# Substitutions in an antibody Fv against the S1 motif domain of RRP5

The target is the S1 motif domain of the rRNA biogenesis protein RRP5 from *Arabidopsis thaliana*.

Target (residues unprefixed): GMVTKAKVISVDTFGAIVQFSGGLKAMCPLRHMSEFEVTKPRKKFKVGAELVFRVLGCKSKRITVTYK

Starting Fv (heavy chain H:, light chain L:, each numbered sequentially): VH: QVQLVESGGGVVRPGRSLRLSCAASGFTFSKFGMNWVRQAPGKGLEWVAYISYDGSEKYYRDSVKGRFTISRDDSKNTLYLQMNSLRTEDTAVYYCARGSKSSNPEYSKINILEVWGLGTTVTVSS VL: DIVMTQSPLSLSVTPGEPASISCRSSQSLEFKDFLILLDWYLQKPGHSPQLLIYLDEYQFSGVPDRFSGSGSGTEYTLKISRVEAEDVGVYYCMQGLQWPPTFGQGTKLEIK

Backbone model:
Amino acid sequence: GMVTKAKVISVDTFGAIVQFSGGLKAMCPLRHMSEFEVTKPRKKFKVGAELVFRVLGCKSKRITVTYK
Amino acid sequence: QVQLVESGGGVVRPGRSLRLSCAASGFTFSKFGMNWVRQAPGKGLEWVAYISYDGSEKYYRDSVKGRFTISRDDSKNTLYLQMNSLRTEDTAVYYCARGSKSSNPEYSKINILEVWGLGTTVTVSS
Amino acid sequence: DIVMTQSPLSLSVTPGEPASISCRSSQSLEFKDFLILLDWYLQKPGHSPQLLIYLDEYQFSGVPDRFSGSGSGTEYTLKISRVEAEDVGVYYCMQGLQWPPTFGQGTKLEIK
Repeated sequence: GMVTKAKVISVDTFGAIVQFSGGLKAMCPLRHMSEFEVTKPRKKFKVGAELVFRVLGCKSKRITVTYK
Repeated sequence: QVQLVESGGGVVRPGRSLRLSCAASGFTFSKFGMNWVRQAPGKGLEWVAYISYDGSEKYYRDSVKGRFTISRDDSKNTLYLQMNSLRTEDTAVYYCARGSKSSNPEYSKINILEVWGLGTTVTVSS
Repeated sequence: DIVMTQSPLSLSVTPGEPASISCRSSQSLEFKDFLILLDWYLQKPGHSPQLLIYLDEYQFSGVPDRFSGSGSGTEYTLKISRVEAEDVGVYYCMQGLQWPPTFGQGTKLEIK
């Protein structure tokens, strides 16, 4: 549920990897990059952009976020 | 439409050679690492070889090292597997599979097999 | 090489009932402390394999929500909440942490 800013550090065919200001990293799966189908993820997210994400879950250090 | 189509399979005797091709379409081939995966009749999946997007890194399963060579021709959108000194245990359906693509070198080892071809059958028997 | 061990190797499930497939690795599949390099594939009869779940828990495009993955350390599970006839086939886990990538032996799912 937490909403926070994170920087996009990688954009891949399976989703995006983002980093919070504290240095922790999270996975934004392709399905969570938009409410609509994303066919060109690099056009949706730009490396270096700061975007607002919602945290979906945290399992140990594995954090998943959504941009929906 | 993203598609991979293998060809070049056949029936050969042990010790002979075959060259498999994998024709790619619907995506920018030169940006992806590529894999060969095989499946012997009635058996499970077995990874065979990988080539990086720029061809600078190649990896092979131990049982094919020195006999098989993976290569790519980006101008033809084609992946190859040259198979020399074939053995009966090489009998399998051979699939090409497209790896995932990462924009960050730190995550370049991630190799998710997102797209698979139709397969081509290689039978090595005397 | 990292050894991947699946169980069961075969299961027969009544339609509408859940199914669970386990995969154990000979060492941890954690990468960069926040990713798990474990993927699940399904091979339907007469077809090429297809990706179902990537990086332990994320559903690939077009995969129904009834498929879910979880795990940690060396133990990973694929669950199907309500098995349908179209789910028949052989399921494989695969580790991508070290060369060579290695698959489990496969789990054949049949309808009872």

Every structure and effect on binding described here comes from computation, not experiment.

## 1. L:E57M

The L:E57M mutant shows no clear gain or loss in predicted binding, so the starting design remains the incumbent. In CDR-L2, L:E57 forms a salt bridge with the target's R62, whereas methionine only grazes R62 and T64. The bridge seems dispensable, perhaps because L:D56 also pairs with R62.

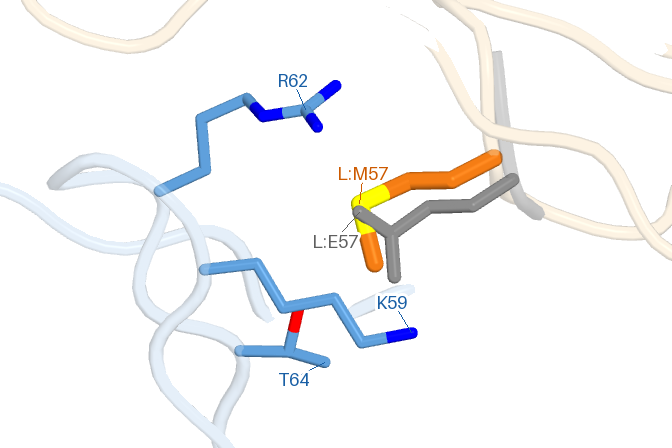
L:E57M, with the old side chain in gray, the new in orange, and target residues K59, R62 and T64 in blue. The close-ups each come from a single predicted structure, whose polar contacts are dashed; only those that persist from model to model count as bonds in the text.

## 2. H:S103A, H:E114G and L:F34S

With H:S103A, H:E114G and L:F34S introduced, predicted affinity falls. The two CDR-H3 substitutions remove hydrogen bonds to V11, D12 and T13. In CDR-L1, the ring lying against I17, K25 and A26 gives way to a serine that contacts K61 and R62 instead. All three side chains shrink, and any of the losses could be responsible.

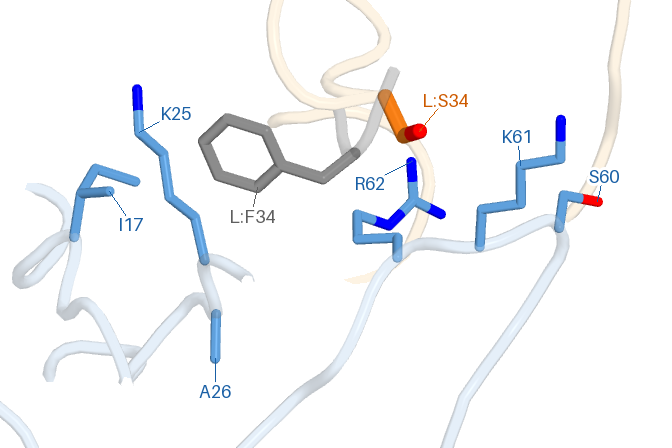
L:F34S with target residues I17, K25, A26, K61 and R62.

## 3. H:S100R and H:P105K

The model indicates that H:S100R with H:P105K weakens the interface. Arginine keeps the serine's contact with F14 and adds a salt bridge to D12, but H:K101 loses its hydrogen bonds to T13. Neither residue at H:105 touches the target steadily, although removing proline may loosen CDR-H3.

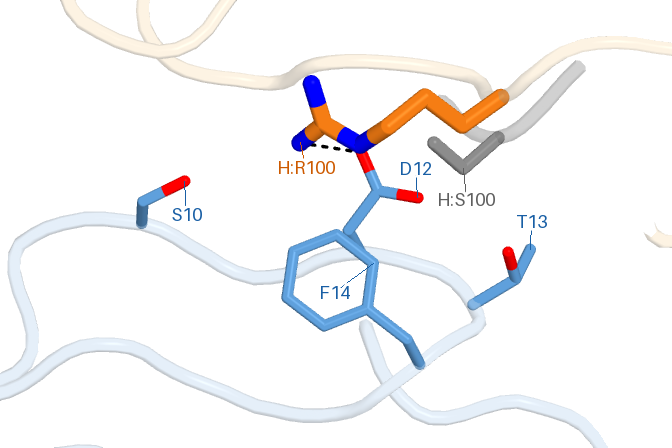
H:S100R with target residues S10, D12, T13 and F14.

## 4. H:S102G and L:E57R

In the calculations, H:S102G with L:E57R appears to compromise binding. Glycine lacks the hydroxyl that bonds to S10 and D12, and holds D12 only through its backbone. L:R57 reaches the backbone of K59 but places a positive charge beside R62. Repulsion and a more flexible CDR-H3 are both plausible costs.

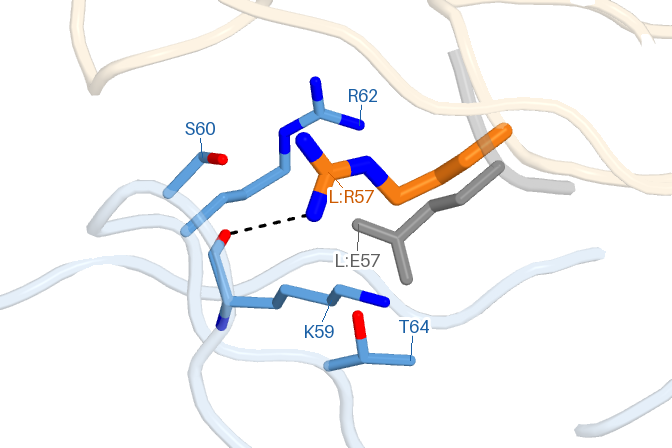
L:E57R with target residues K59, S60, R62 and T64.

## 5. H:I110W, L:Y58H and L:Q59E

The mutant carrying H:I110W, L:Y58H and L:Q59E is predicted to bind less well and is dropped. Tryptophan extends the CDR-H3 contact with F14 to I17, and glutamate in CDR-L2 adds charge pairing to the contact with R31. Histidine still rests on M27, P29 and T64 but lacks the tyrosine's hydrogen bond to T64, while H:K101 loses its bonds to T13. The losses apparently outweigh the gains.

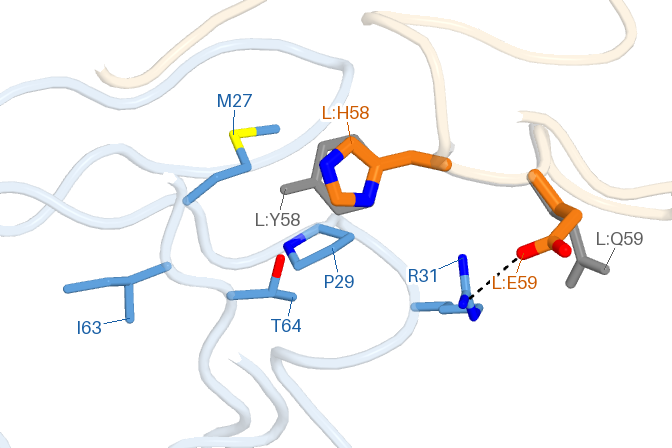
L:Y58H and L:Q59E with target residues M27, P29, R31 and T64.

## 6. H:I112Y

With H:I112Y introduced, computed affinity drops. Like isoleucine, tyrosine at this CDR-H3 position lies against F14, and it adds a hydrogen bond to that residue's backbone. However, H:F32 leaves T13, H:S100 leaves F14, and H:S102 loses its bond to S10. In this setting the larger side chain seems to displace its neighbors.

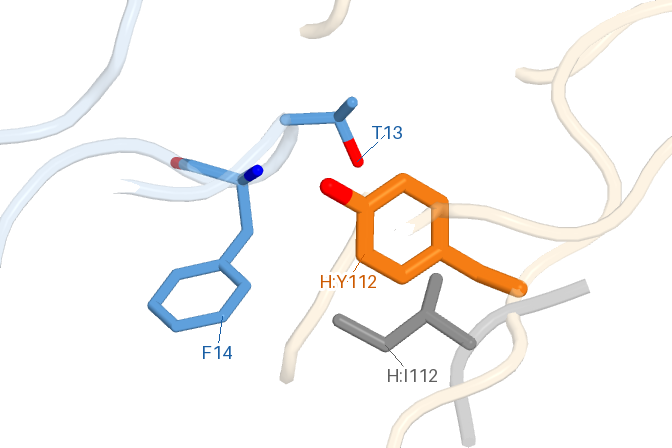
H:I112Y with target residues T13 and F14.

## 7. H:I112W

According to the model, H:I112W weakens the interface. Tryptophan keeps the contact with F14, and H:Y107 joins it there, but H:F32 and H:S100 again disengage and H:K101 loses its backbone pairing with T13. This suggests that the incumbent's loop arrangement has little room for a large ring at H:112.

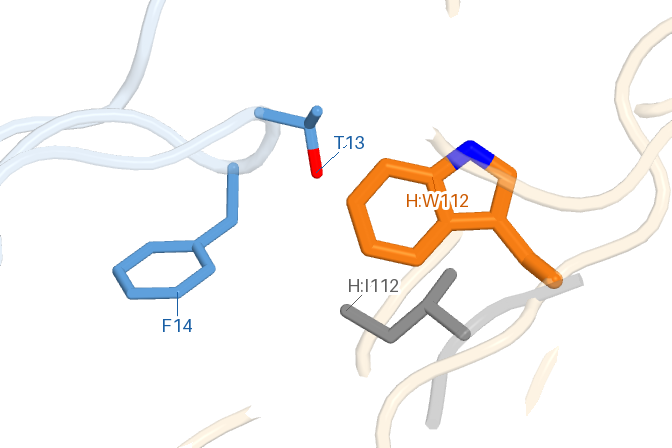
H:I112W with target residues T13 and F14.

## 8. H:F32H, L:I36Q and L:Y58L

As computed, H:F32H, L:I36Q and L:Y58L together appear to compromise binding severely. In the incumbent, H:F32 of CDR-H1 touches T13, L:I36 of CDR-L1 leans on R62, and L:Y58 covers M27, P29 and T64. The mutant cannot be placed reliably on the target, so lost packing is only a possible explanation.

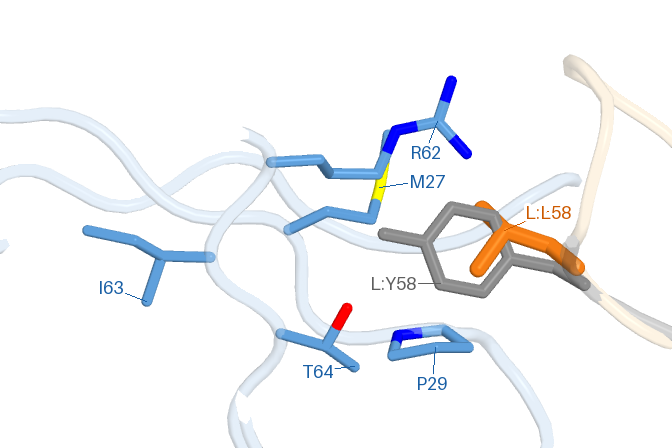
L:Y58L with target residues M27, P29, R62 and T64.

## 9. L:E57F

The L:E57F mutant is set aside, with weaker predicted binding. Phenylalanine gives up the R62 salt bridge for glancing contact with R62 and T64, and H:Y107 loses its hydrogen bond to K25. Methionine forfeits the same bridge without penalty, so the rigid ring may be harder to accommodate, though the contacts do not settle this.

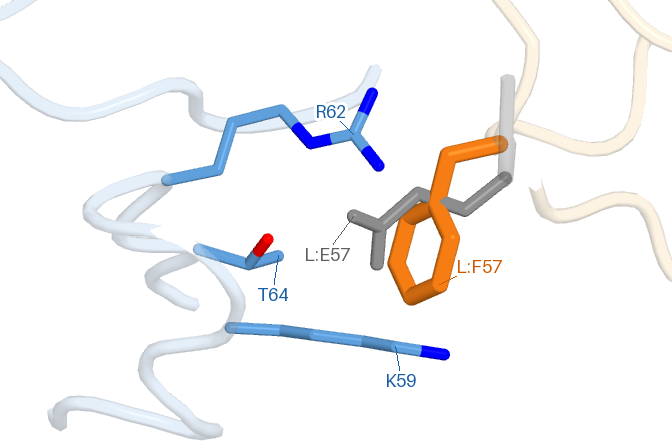
L:E57F with target residues K59, R62 and T64.

## 10. H:S103L and H:Y107D

With H:S103L and H:Y107D in CDR-H3, predicted affinity declines. Leucine loses the serine's hydrogen bonds to V11 and D12 and only brushes R42. Aspartate bonds to S10 but replaces neither the tyrosine's packing against S10 and I17 nor its bond to K25. H:K101 and H:S102 also lose hydrogen bonds, suggesting a poorly seated loop.

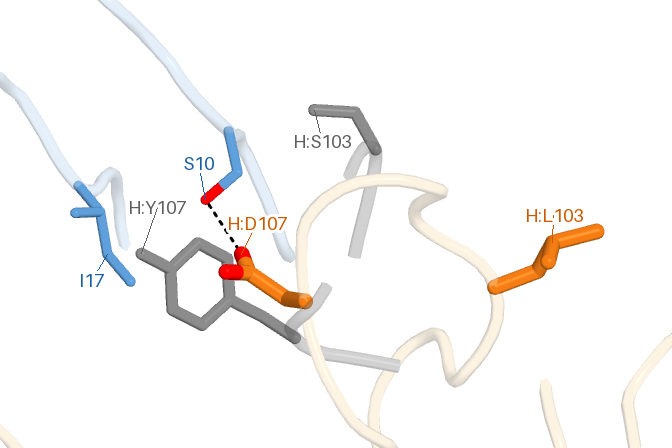
H:S103L and H:Y107D with target residues S10 and I17, the old binder superposed on the new pose.

## 11. H:S102R, H:I110T and L:D33F

The model finds that H:S102R, H:I110T and L:D33F greatly weaken the interface. Beforehand, H:S102 bonds to S10 and D12, H:I110 rests on F14, and L:D33 of CDR-L1 scarcely reaches K61 and R62. No dependable bound structure emerges for the mutant. Crowding by arginine or poorer nonpolar cover for F14 is conceivable, but neither can be confirmed.

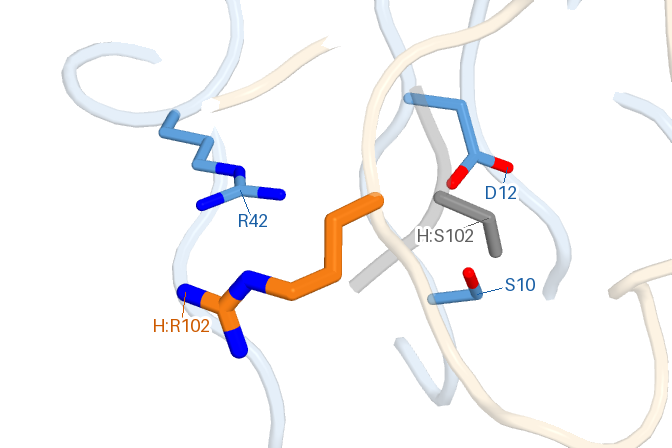
H:S102R with target residues S10, D12 and R42, the mutant superposed on the earlier design's pose.

## 12. H:F32H and H:Y107F

In the calculations, H:F32H with H:Y107F appears to boost binding, and this mutant becomes the incumbent. Histidine retains only a faint contact with T13. H:F107 lacks the hydroxyl that bonds to K25, but keeps S10 and I17 and also reaches I9. A wholly nonpolar ring may suit these isoleucines better, although neither substitution is tested alone.

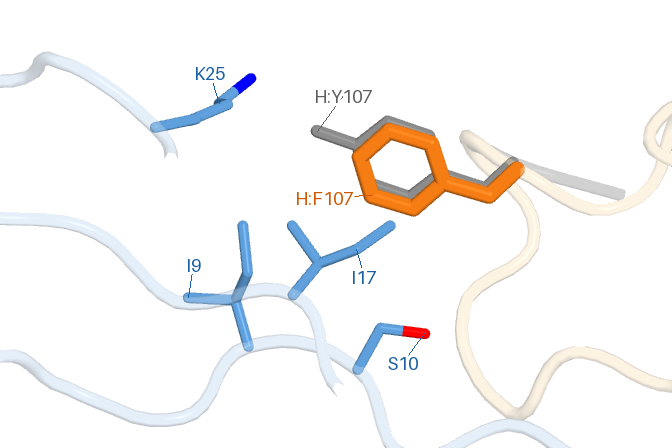
H:Y107F with target residues I9, S10, I17 and K25.

## 13. H:S100R and H:S108G

The mutant with H:S100R and H:S108G is predicted to bind about as well as the incumbent and is not carried forward. Arginine again adds a D12 salt bridge to the F14 contact, while H:108 has no lasting contact before or after. H:S102 loses its bonds to S10 and D12, and H:K101 its backbone pairing with T13, which may offset the new bridge.

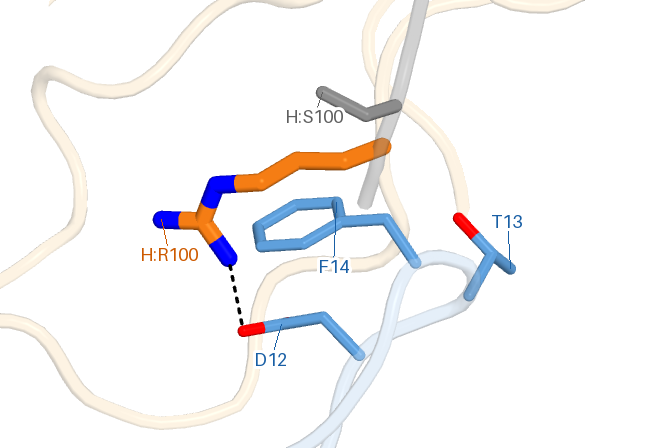
H:S100R with target residues D12, T13 and F14.

## 14. H:S100R, H:S103L and L:E57M

With H:S100R, H:S103L and L:E57M introduced, predicted affinity rises, giving a new incumbent. H:R100 stays against F14 while pairing with D12 and bonding to T13. H:L103 gives up the serine's bond to V11 but nestles against D12, T13 and R42, its backbone bonding to D12 and R42. H:N104 gains bonds to V11 and D12 as H:S102 loses its own to S10 and D12. L:M57 trades the salt bridge for packing against K59 and R62.

Each substitution has appeared earlier in a mutant that brought no improvement. The gain here may depend on their combination, or on a ring at H:107, which the earlier leucine mutant lacks.

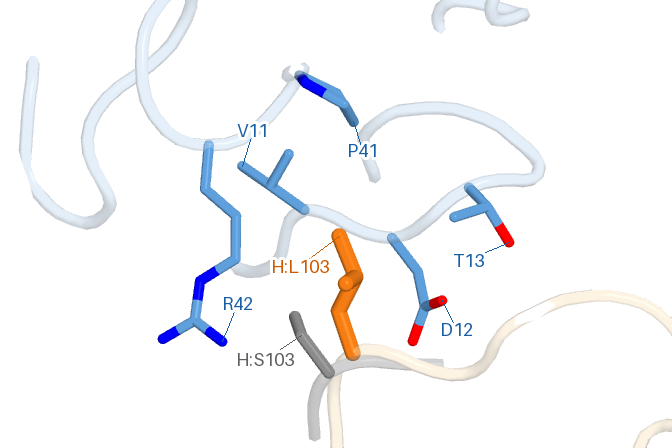
H:S103L with target residues V11, D12, T13 and R42, the old binder superposed on the new pose.

## 15. H:I112Y

The model indicates that H:I112Y strengthens the interface, and the mutant becomes the incumbent. H:I112 no longer has a stable target contact, and tyrosine restores packing against F14. H:I110 also returns to F14, L:D33 pairs with K25, and the backbone of L:V63 bonds to R31. The same substitution is unfavorable in mutant 6, so the rearranged loop has probably opened a space that tyrosine can fill.

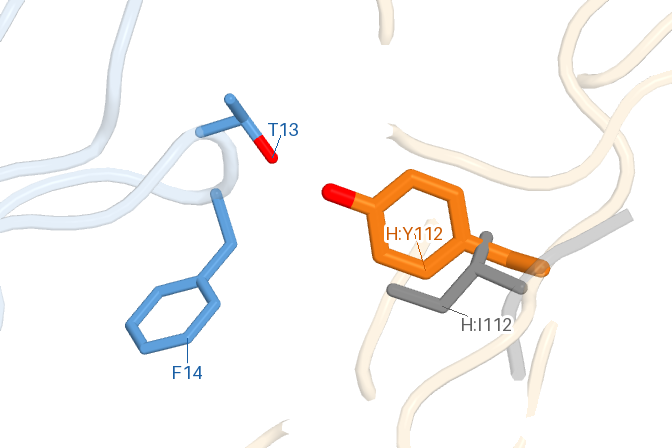
H:I112Y with target residues T13 and F14.

## 16. H:F107I and H:Y112H

As computed, H:F107I with H:Y112H appears to compromise binding severely, and the incumbent stands. Isoleucine touches D12 and F14 where phenylalanine spans F14 and I17. Histidine, unlike tyrosine, hardly reaches F14. Thinner aromatic cover of this hydrophobic patch is the likely cause, though the share of each substitution is unknown.

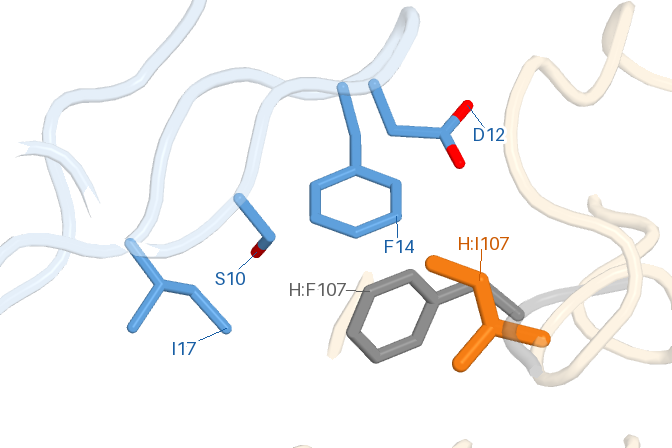
H:F107I with target residues S10, D12, F14 and I17.

## The final design and what the target favors

Mutant 15 is the best overall, with a confidently modelled interface and far better predicted binding than the starting design. It carries H:F32H, H:S100R, H:S103L, H:Y107F, H:I112Y and L:E57M.

Final sequence: VH: QVQLVESGGGVVRPGRSLRLSCAASGFTFSKHGMNWVRQAPGKGLEWVAYISYDGSEKYYRDSVKGRFTISRDDSKNTLYLQMNSLRTEDTAVYYCARGRKSLNPEFSKINYLEVWGLGTTVTVSS VL: DIVMTQSPLSLSVTPGEPASISCRSSQSLEFKDFLILLDWYLQKPGHSPQLLIYLDMYQFSGVPDRFSGSGSGTEYTLKISRVEAEDVGVYYCMQGLQWPPTFGQGTKLEIK

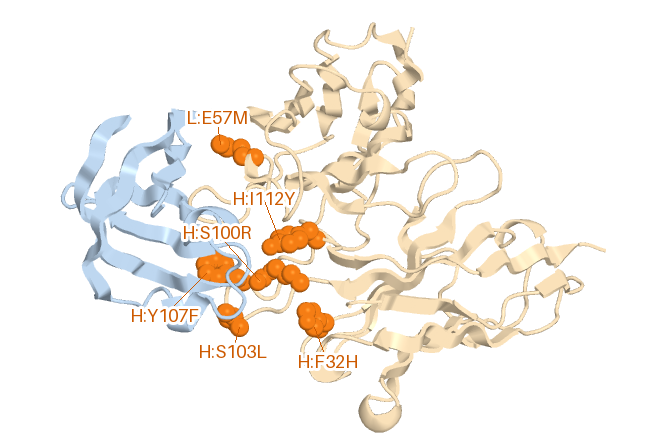
The final complex, with the target in pale blue, the binder in pale orange, and side chains that differ from the start as orange spheres.

The predictions favor aromatic and aliphatic cover for the target's hydrophobic patch. H:F107, H:I110, H:Y112, L:Y54 and L:L55 surround F14, while H:F107 and L:F34 cover I17, and L:Y58 lies over M27 and P29.

Around that patch they favor complementary charges: H:R100 for D12, L:D33 for K25, L:D56 for R62 and the framework residue L:D65 for R31. Near D12 and R42, nonpolar H:L103 supplies packing and polar H:N104 supplies hydrogen bonds. Either glutamate or flexible methionine serves at L:57.

The predictions disfavor phenylalanine at L:57. On the less certain evidence of combined substitutions, they also disfavor arginine at L:57 or H:102, and smaller replacements for the rings at H:107, L:34 and L:58. Tyrosine at H:112 is favored only once the surrounding CDR-H3 contacts have shifted, so a new contact is best judged together with those it displaces.